User: The target is Co-chaperone DjlA N-terminal domain-containing protein, from Erysipelotrichaceae.

Target sequence: MDDQEKRAYAEAILYAANRETGVSSSEFDYFEDFCRKQQMSGEEMREISAEITEGSRTLSEILCSIQNPESQRRLLYDLACMCDTDAGISETELQFLNEVSQMLKIDERTSKEIIRIAQALTMLERQRDRLISGEE

Starting nanobody, numbered sequentially: EVQLVESGGGVVQPGGSLRLSCVASRISDDDYLMAWYRQTPGNQRDWLATIFGDGFTFYADSVKGRFTVSRDNAKNTVYLQMNSLRPEDTALYYCRDFDSSYWGQGTLVTVSS

Structure prediction before any mutation:
Amino acid sequence: MDDQEKRAYAEAILYAANRETGVSSSEFDYFEDFCRKQQMSGEEMREISAEITEGSRTLSEILCSIQNPESQRRLLYDLACMCDTDAGISETELQFLNEVSQMLKIDERTSKEIIRIAQALTMLERQRDRLISGEE
Amino acid sequence: EVQLVESGGGVVQPGGSLRLSCVASRISDDDYLMAWYRQTPGNQRDWLATIFGDGFTFYADSVKGRFTVSRDNAKNTVYLQMNSLRPEDTALYYCRDFDSSYWGQGTLVTVSS
């Protein structure tokens, strides 16, 4: 992933987190983890945080910079995981994921499978953690 | 490796205020960012706010408008001003720099009547 694409990826993550009522802690964790793994600087993170807070870039402008098909599919997966809480993915979140998928030109069947897999893996991880901790 | 020490916790009544401090052993210059977190027993740590080297701030929705983060670079210190405290704000509070993999002992805030 080149520098321009990784920046747009981080912007997409924070955009998704901030689109409704503001950024939750778990959503910020996704953004921070990505930035750390990509070795992004604090200055880049500040610029992205300011851009998203000010609303200076549209979703279309952000996604346009993500042209690698693998990155596009991975982004949809990551966003689906971010949206999938204990209560599941809400209808408005699913509509958002579908919009992202259309902008990324991911075919409908592939998109549905990616979202379904994200939900299944998240659910299994929660079940595993409950069993290990002894919670039912 | 940066060493961070939290302080300023205590017992306060609902509606009250507290100011937490986070003193760093050293802070690198412009790229350095610091964040506040809190944790209740049996739960993951929750991010609350980030302050960047130039003073730009970013807040979790749950505390926006009630909590304010600031920094004094001359003292290698970051502050968390907590206003309009509620019982659900009762937690251990931690500060951490972006590059650190360590957590300090935290400072306990208890909001109760």
């Amino acid at each position: 992933m080149d520098d321009q694409e990784k920046r747009a990826y981080a912007e997409a993550i924070l955009y998704a987190a901030n689109r409704e009522t503001g950024v939750s802690s778990s959503e910020f964790d996704y953004f921070e983890d990505f930035c750390r793994k990509q070795q992004m600087s604090g200055e880049e993170m500040r610029e992205i945080s300011a851009e998203i807070t000010e609303g200076s870039r549209t979703l279309s402008e952000i996604l346009c910079s993500i042209q690698n098909p693998e990155s596009q599919r991975r982004l949809l997966y990551d966003l689906a995981c971010m949206c999938d809480t204990d209560a599941g993915i809400s209808e408005t979140e699913l509509q958002f994921l579908n919009e992202v998928s259309q902008m990324l030109k991911i075919d409908e069947r592939t998109s549905k499978e990616i979202i379904r897999i994200a939900q299944a893996l998240t659910m299994l991880e929660r079940q595993r953690d409950r069993l290990i901790s002894g919670e039912e | 490796e940066v060493q961070l020490v939290e302080s300023g916790g205590g017992v306060v009544q609902p509606g009250g205020s507290l100011r937490l401090s986070c003193v760093a052993s050293r802070i690198s210059d412009d790229d350095y960012l610091m964040a506040w977190y809190r944790q209740t027993p049996g739960n993951q740590r929750d991010w609350l706010a980030t302050i960047f080297g130039d003073g730009f701030t970013f807040y979790a929705d749950s505390v926006k408008g009630r909590f304010t983060v600031s920094r004094d670079n001359a003292k290698n210190t970051v502050y968390l001003q907590m206003n309009s405290l509620r019982p659900e704000d009762t937690a251990l509070y931690y500060c951490r720099d972006f590059d650190s993999s360590y957590w300090g002992q935290g400072t306990l805030v208890t909001v109760s009547s």

Model: All structures and binding effects here are computed estimates, untested by experiment.

User: What's the effect of D31E/F52L on binding?

Model: Negative, and strongly so, in the prediction. The binder's F52, in CDR2, packs against the target's M45, R46 and S49, while D31 in CDR1 only grazes the target. The variant has no reliable pose. Losing the ring is the likelier cause, but neither mutation is isolated.

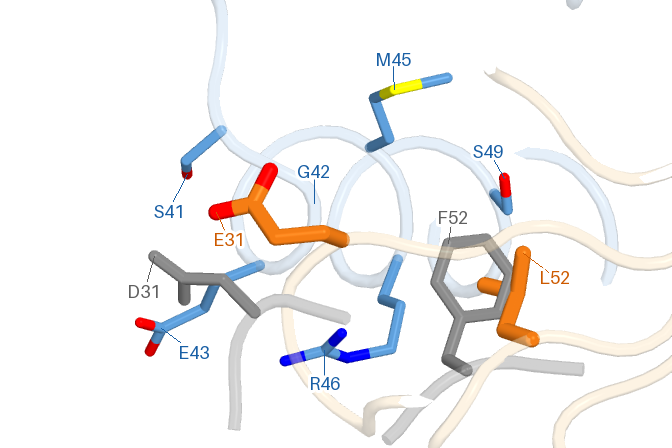
D31E/F52L near target S41, G42, E43, M45, R46 and S49, with old side chains gray, new ones orange and target residues blue. Here and below, any dashes link polar atoms that lie close in one sampled model; the text goes by what most predictions agree on, which may be fewer bonds.

User: Does F98T sacrifice binding strength?

Model: Yes, predicted strength drops. In CDR3, F98 lies against the target's E32, C35, R36 and M45, and its backbone hydrogen-bonds to R36. Threonine just brushes E32 and seems too small to fill the site.

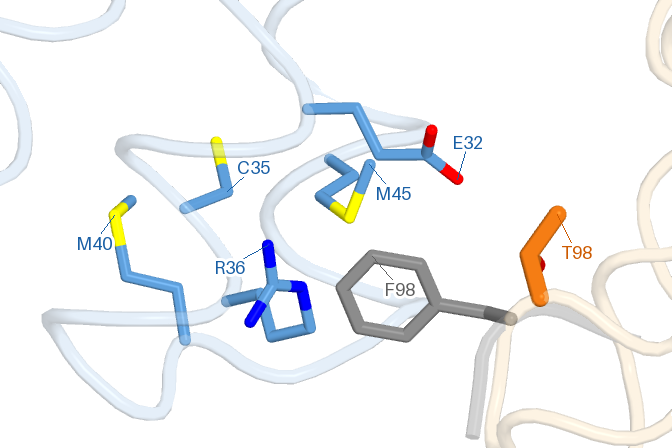
F98T with target E32, C35, R36, M40 and M45.

User: Tell me whether T50L affects how the binder binds.

Model: It doesn't appear to in the model. Leucine turns a glancing CDR2 contact with the target's F28 into packing, but the binder's F58 loses its own contact with that ring, so the changes may cancel. The starting design remains the running best.

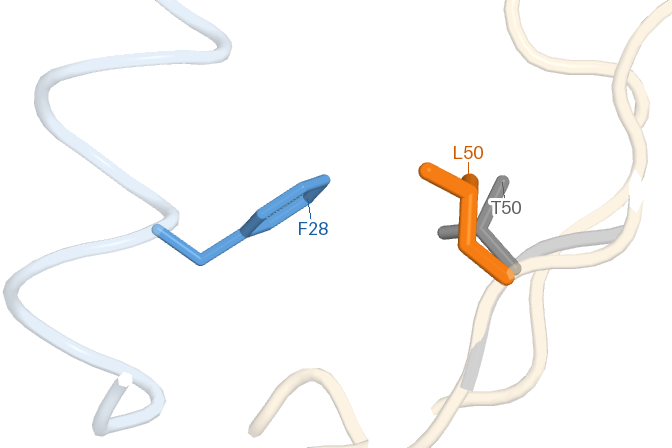
T50L beside target F28.

User: What's the effect of F58Y?

Model: Negative, as predicted. Tyrosine keeps this CDR2 position's packing against the target's L14, V23 and F28 and adds a hydrogen bond to N18. The contacts don't explain the loss, though a hydroxyl may be costly to bury in such greasy surroundings.

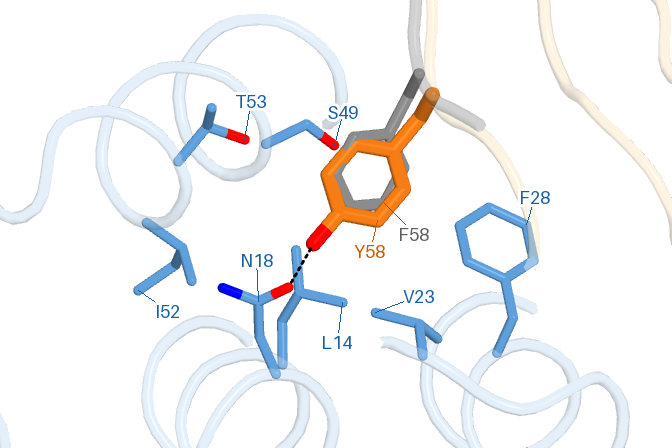
F58Y among target L14, N18, V23, F28, S49 and T53.

User: Does F52S/F56R sacrifice binding strength?

Model: Yes, the predicted loss is large, and no dependable pose emerges. These two CDR2 rings cover the target's M45, R46, S49 and A50. Serine removes bulk and arginine could repel the target's R46, so either may be responsible.

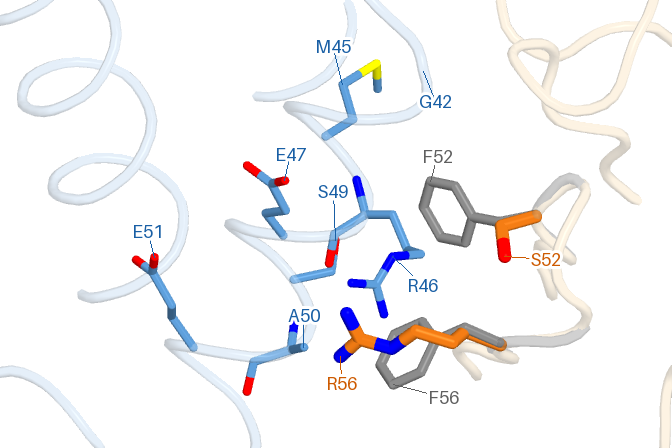
F52S/F56R laid onto the earlier design's pose, near target M45, R46, S49 and A50.

User: Tell me whether F52Y/D54S affects binding.

Model: It seems to: modelled binding weakens sharply. Tyrosine retains the packing of F52 and adds a hydrogen bond to the target's S49. Serine, however, gives up the salt bridge from D54 in CDR2 to the target's R46, which makes it the stronger suspect.

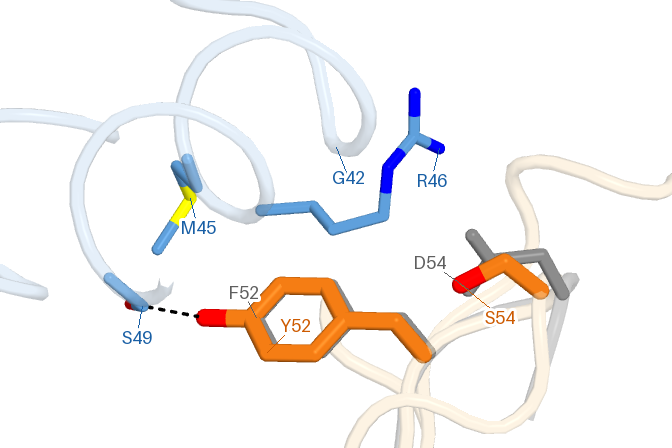
F52Y/D54S with target G42, M45, R46 and S49.

User: What's the effect of F98Y?

Model: Neutral, by the prediction. Tyrosine gains a hydrogen bond to the backbone of the target's M40 but stops packing against C35, and the binder's W47 loses contact with the target's V23. It looks like an even trade.

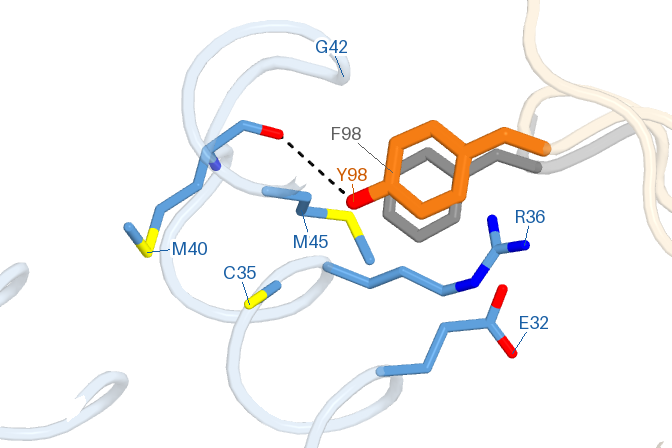
F98Y with target E32, C35, R36, M40 and M45.

User: Does D54S alone sacrifice binding strength?

Model: Yes, predicted strength falls steeply, and the pose becomes uncertain. This suggests that pairing a negative charge with the target's R46 anchors the interface. It could also account for the F52Y/D54S result, leaving F52Y unjudged.

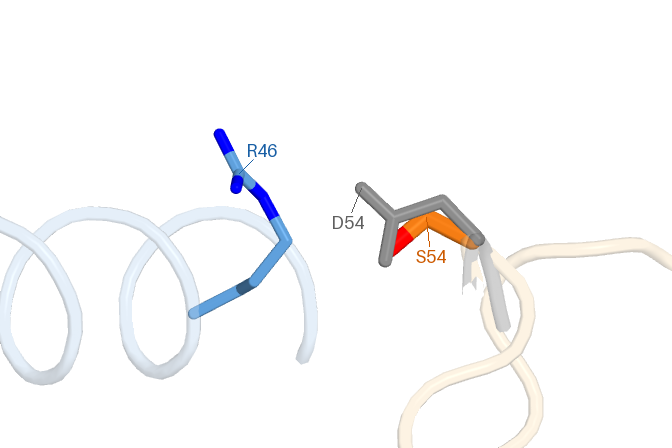
D54S laid onto the earlier design's pose, beside target R46.

User: Tell me whether L33T/M34R affects binding.

Model: It seems to: predicted binding improves, making this the running best. In CDR1, position 33 trades packing against the target's M45 for a light touch on G42, while position 34 makes no lasting contact before or after. Elsewhere, the binder's R96 gains a salt bridge to the target's E32 and its S101 a hydrogen bond to R36, though W47 loses V23. The benefit may be indirect, and neither mutation can be credited alone.

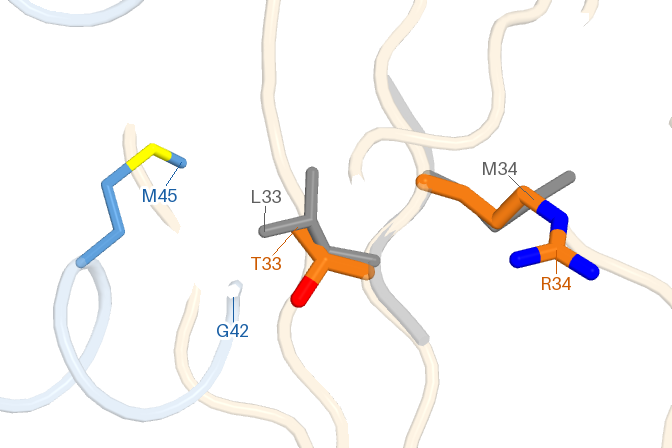
L33T/M34R near target G42 and M45.

User: On that background, what's the effect of S101A?

Model: Neutral, in the model. Alanine replaces this CDR3 hydrogen bond to the target's R36 with simple packing, so the bond appears dispensable. S101 stays.

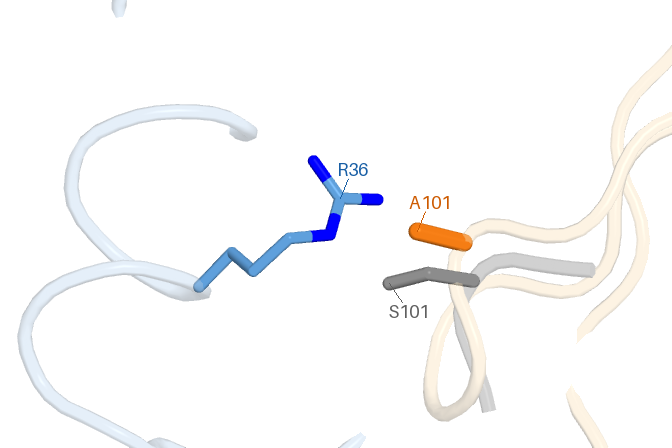
S101A beside target R36.

User: Does F98W sacrifice binding strength?

Model: No, predicted strength improves, and W98 joins the running best. Tryptophan gives up the target's G42 but keeps E32, C35, M45 and both contacts with R36, and it hydrogen-bonds to the M40 backbone. The binder's D46 also gains packing against the target's S25. Tyrosine bonds to M40 without a benefit, so the advantage may lie in making that bond while retaining C35.

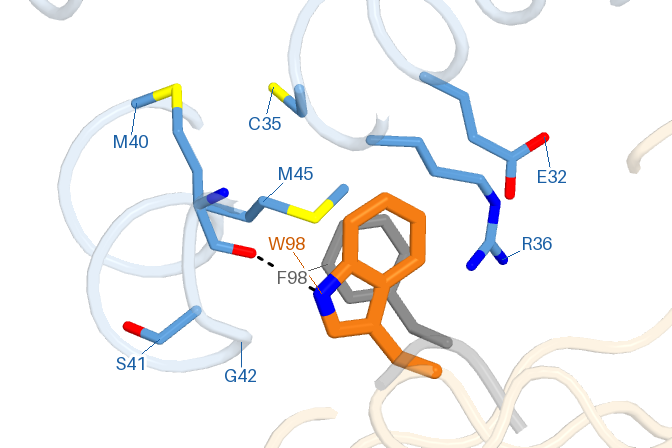
F98W with target E32, C35, R36, M40, G42 and M45.

User: Tell me whether T33K/R96Q affects binding.

Model: It seems to: computed binding weakens. Lysine forms a salt bridge with the target's E32 and packs against M45, while glutamine removes a positive CDR3 charge near the target's R36. The binder's Y32 gains contacts too, but its D54 stops packing against the target's R46. Disturbing that anchor may outweigh the gains.

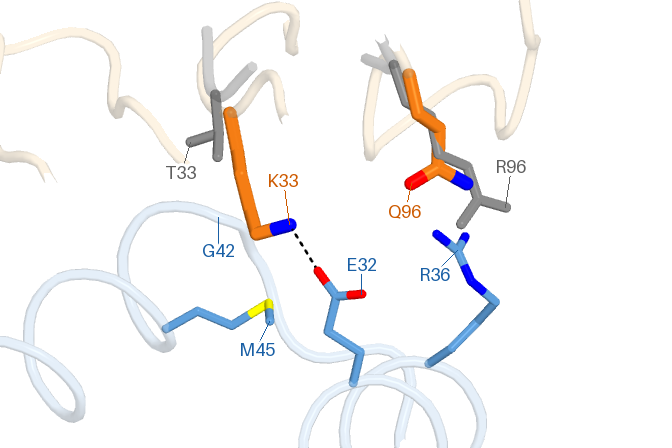
T33K/R96Q with target E32, R36, G42 and M45.

User: What's the effect of F58H/S101Q?

Model: Negative, as modelled. Of the target's L14, V23, F28 and S49, which F58 touches, histidine keeps only L14. Glutamine packs against the target's R36 instead of hydrogen-bonding, and the binder's W98 loses its backbone bond to R36. Either mutation could contribute.

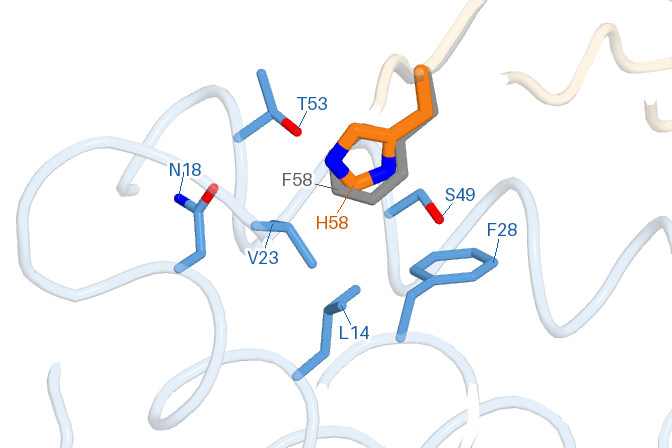
F58H near target L14, V23, F28 and S49.

User: Does R96Q alone sacrifice binding strength?

Model: No, predicted strength is preserved. A like-charge encounter with the target's R36 becomes a hydrogen bond, and the binder's D99 bonds to the target's G42 backbone, yet without net gain, so R96 stays. This points to T33K, alone or in combination, as the problem in T33K/R96Q.

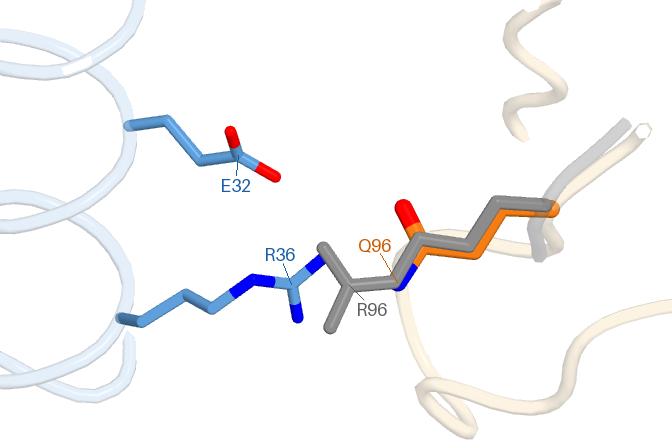
R96Q with target E32 and R36.

User: Tell me whether F58L affects binding.

Model: It seems to: predicted binding improves, and L58 enters the running best. Leucine keeps the target's F28 and S49 while releasing L14 and V23. The contacts alone don't explain the gain, but alongside the tyrosine and histidine variants, it suggests a preference for a compact, nonpolar side chain.

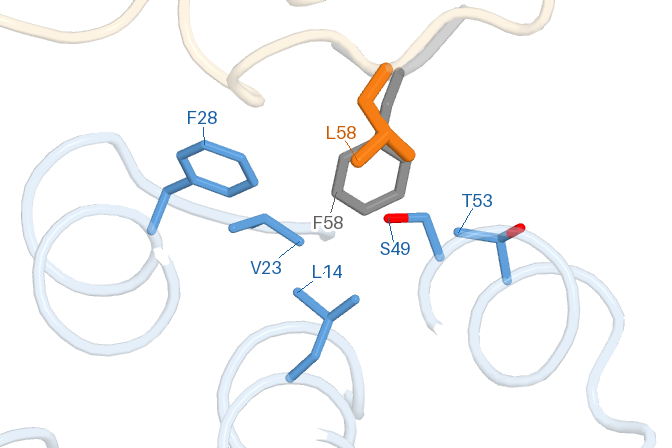
F58L with target L14, V23, F28, S49 and T53.

User: What's the effect of now reverting with W98F?

Model: Negative, the prediction says. Phenylalanine packs well but loses the hydrogen bonds to the target's R36 and M40. New contacts from the binder's W47 to S25 and from its R96 to E32 apparently don't compensate, so W98 stays.

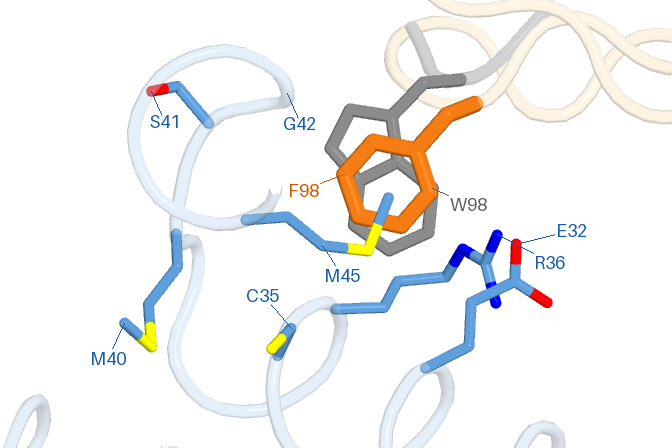
W98F with target E32, C35, R36, M40, G42 and M45.

User: Which design is best overall, and what does this target want?

Model: The best carries L33T/M34R/F58L/F98W and is predicted to bind far better than the start, with a confidently modelled interface.

Final sequence: EVQLVESGGGVVQPGGSLRLSCVASRISDDDYTRAWYRQTPGNQRDWLATIFGDGFTLYADSVKGRFTVSRDNAKNTVYLQMNSLRPEDTALYYCRDWDSSYWGQGTLVTVSS

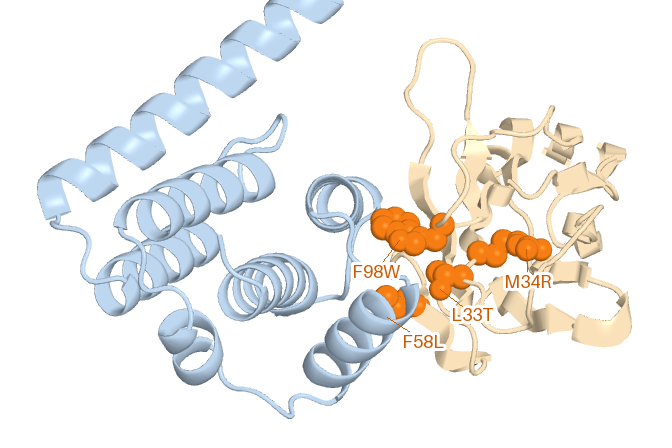
The final complex, with the target pale blue, the binder pale orange and side chains that differ from the start as orange spheres.

The predictions favor aspartate at binder position 54, paired with the target's R46, and tryptophan at 98, spanning the target's E32, C35, R36 and M45 and bonding to the M40 backbone. They favor leucine at 58 against the target's F28 and S49, and T33 together with R34. They also support keeping the rings at 52 and 56 over the target's helix from M45 to A50, although these change only in paired mutations. The binder's framework residues Y37, W47 and D61 hydrogen-bond to the target's E32, S25 and V23, respectively, but their importance is untested.

The predictions argue against removing the charge at 54, shrinking 98, placing polar rings at 58 and, probably, lysine at 33. Positions 50, 96 and 101 tolerate the single mutations tried, and an extra hydrogen bond or salt bridge does not by itself promise better predicted binding.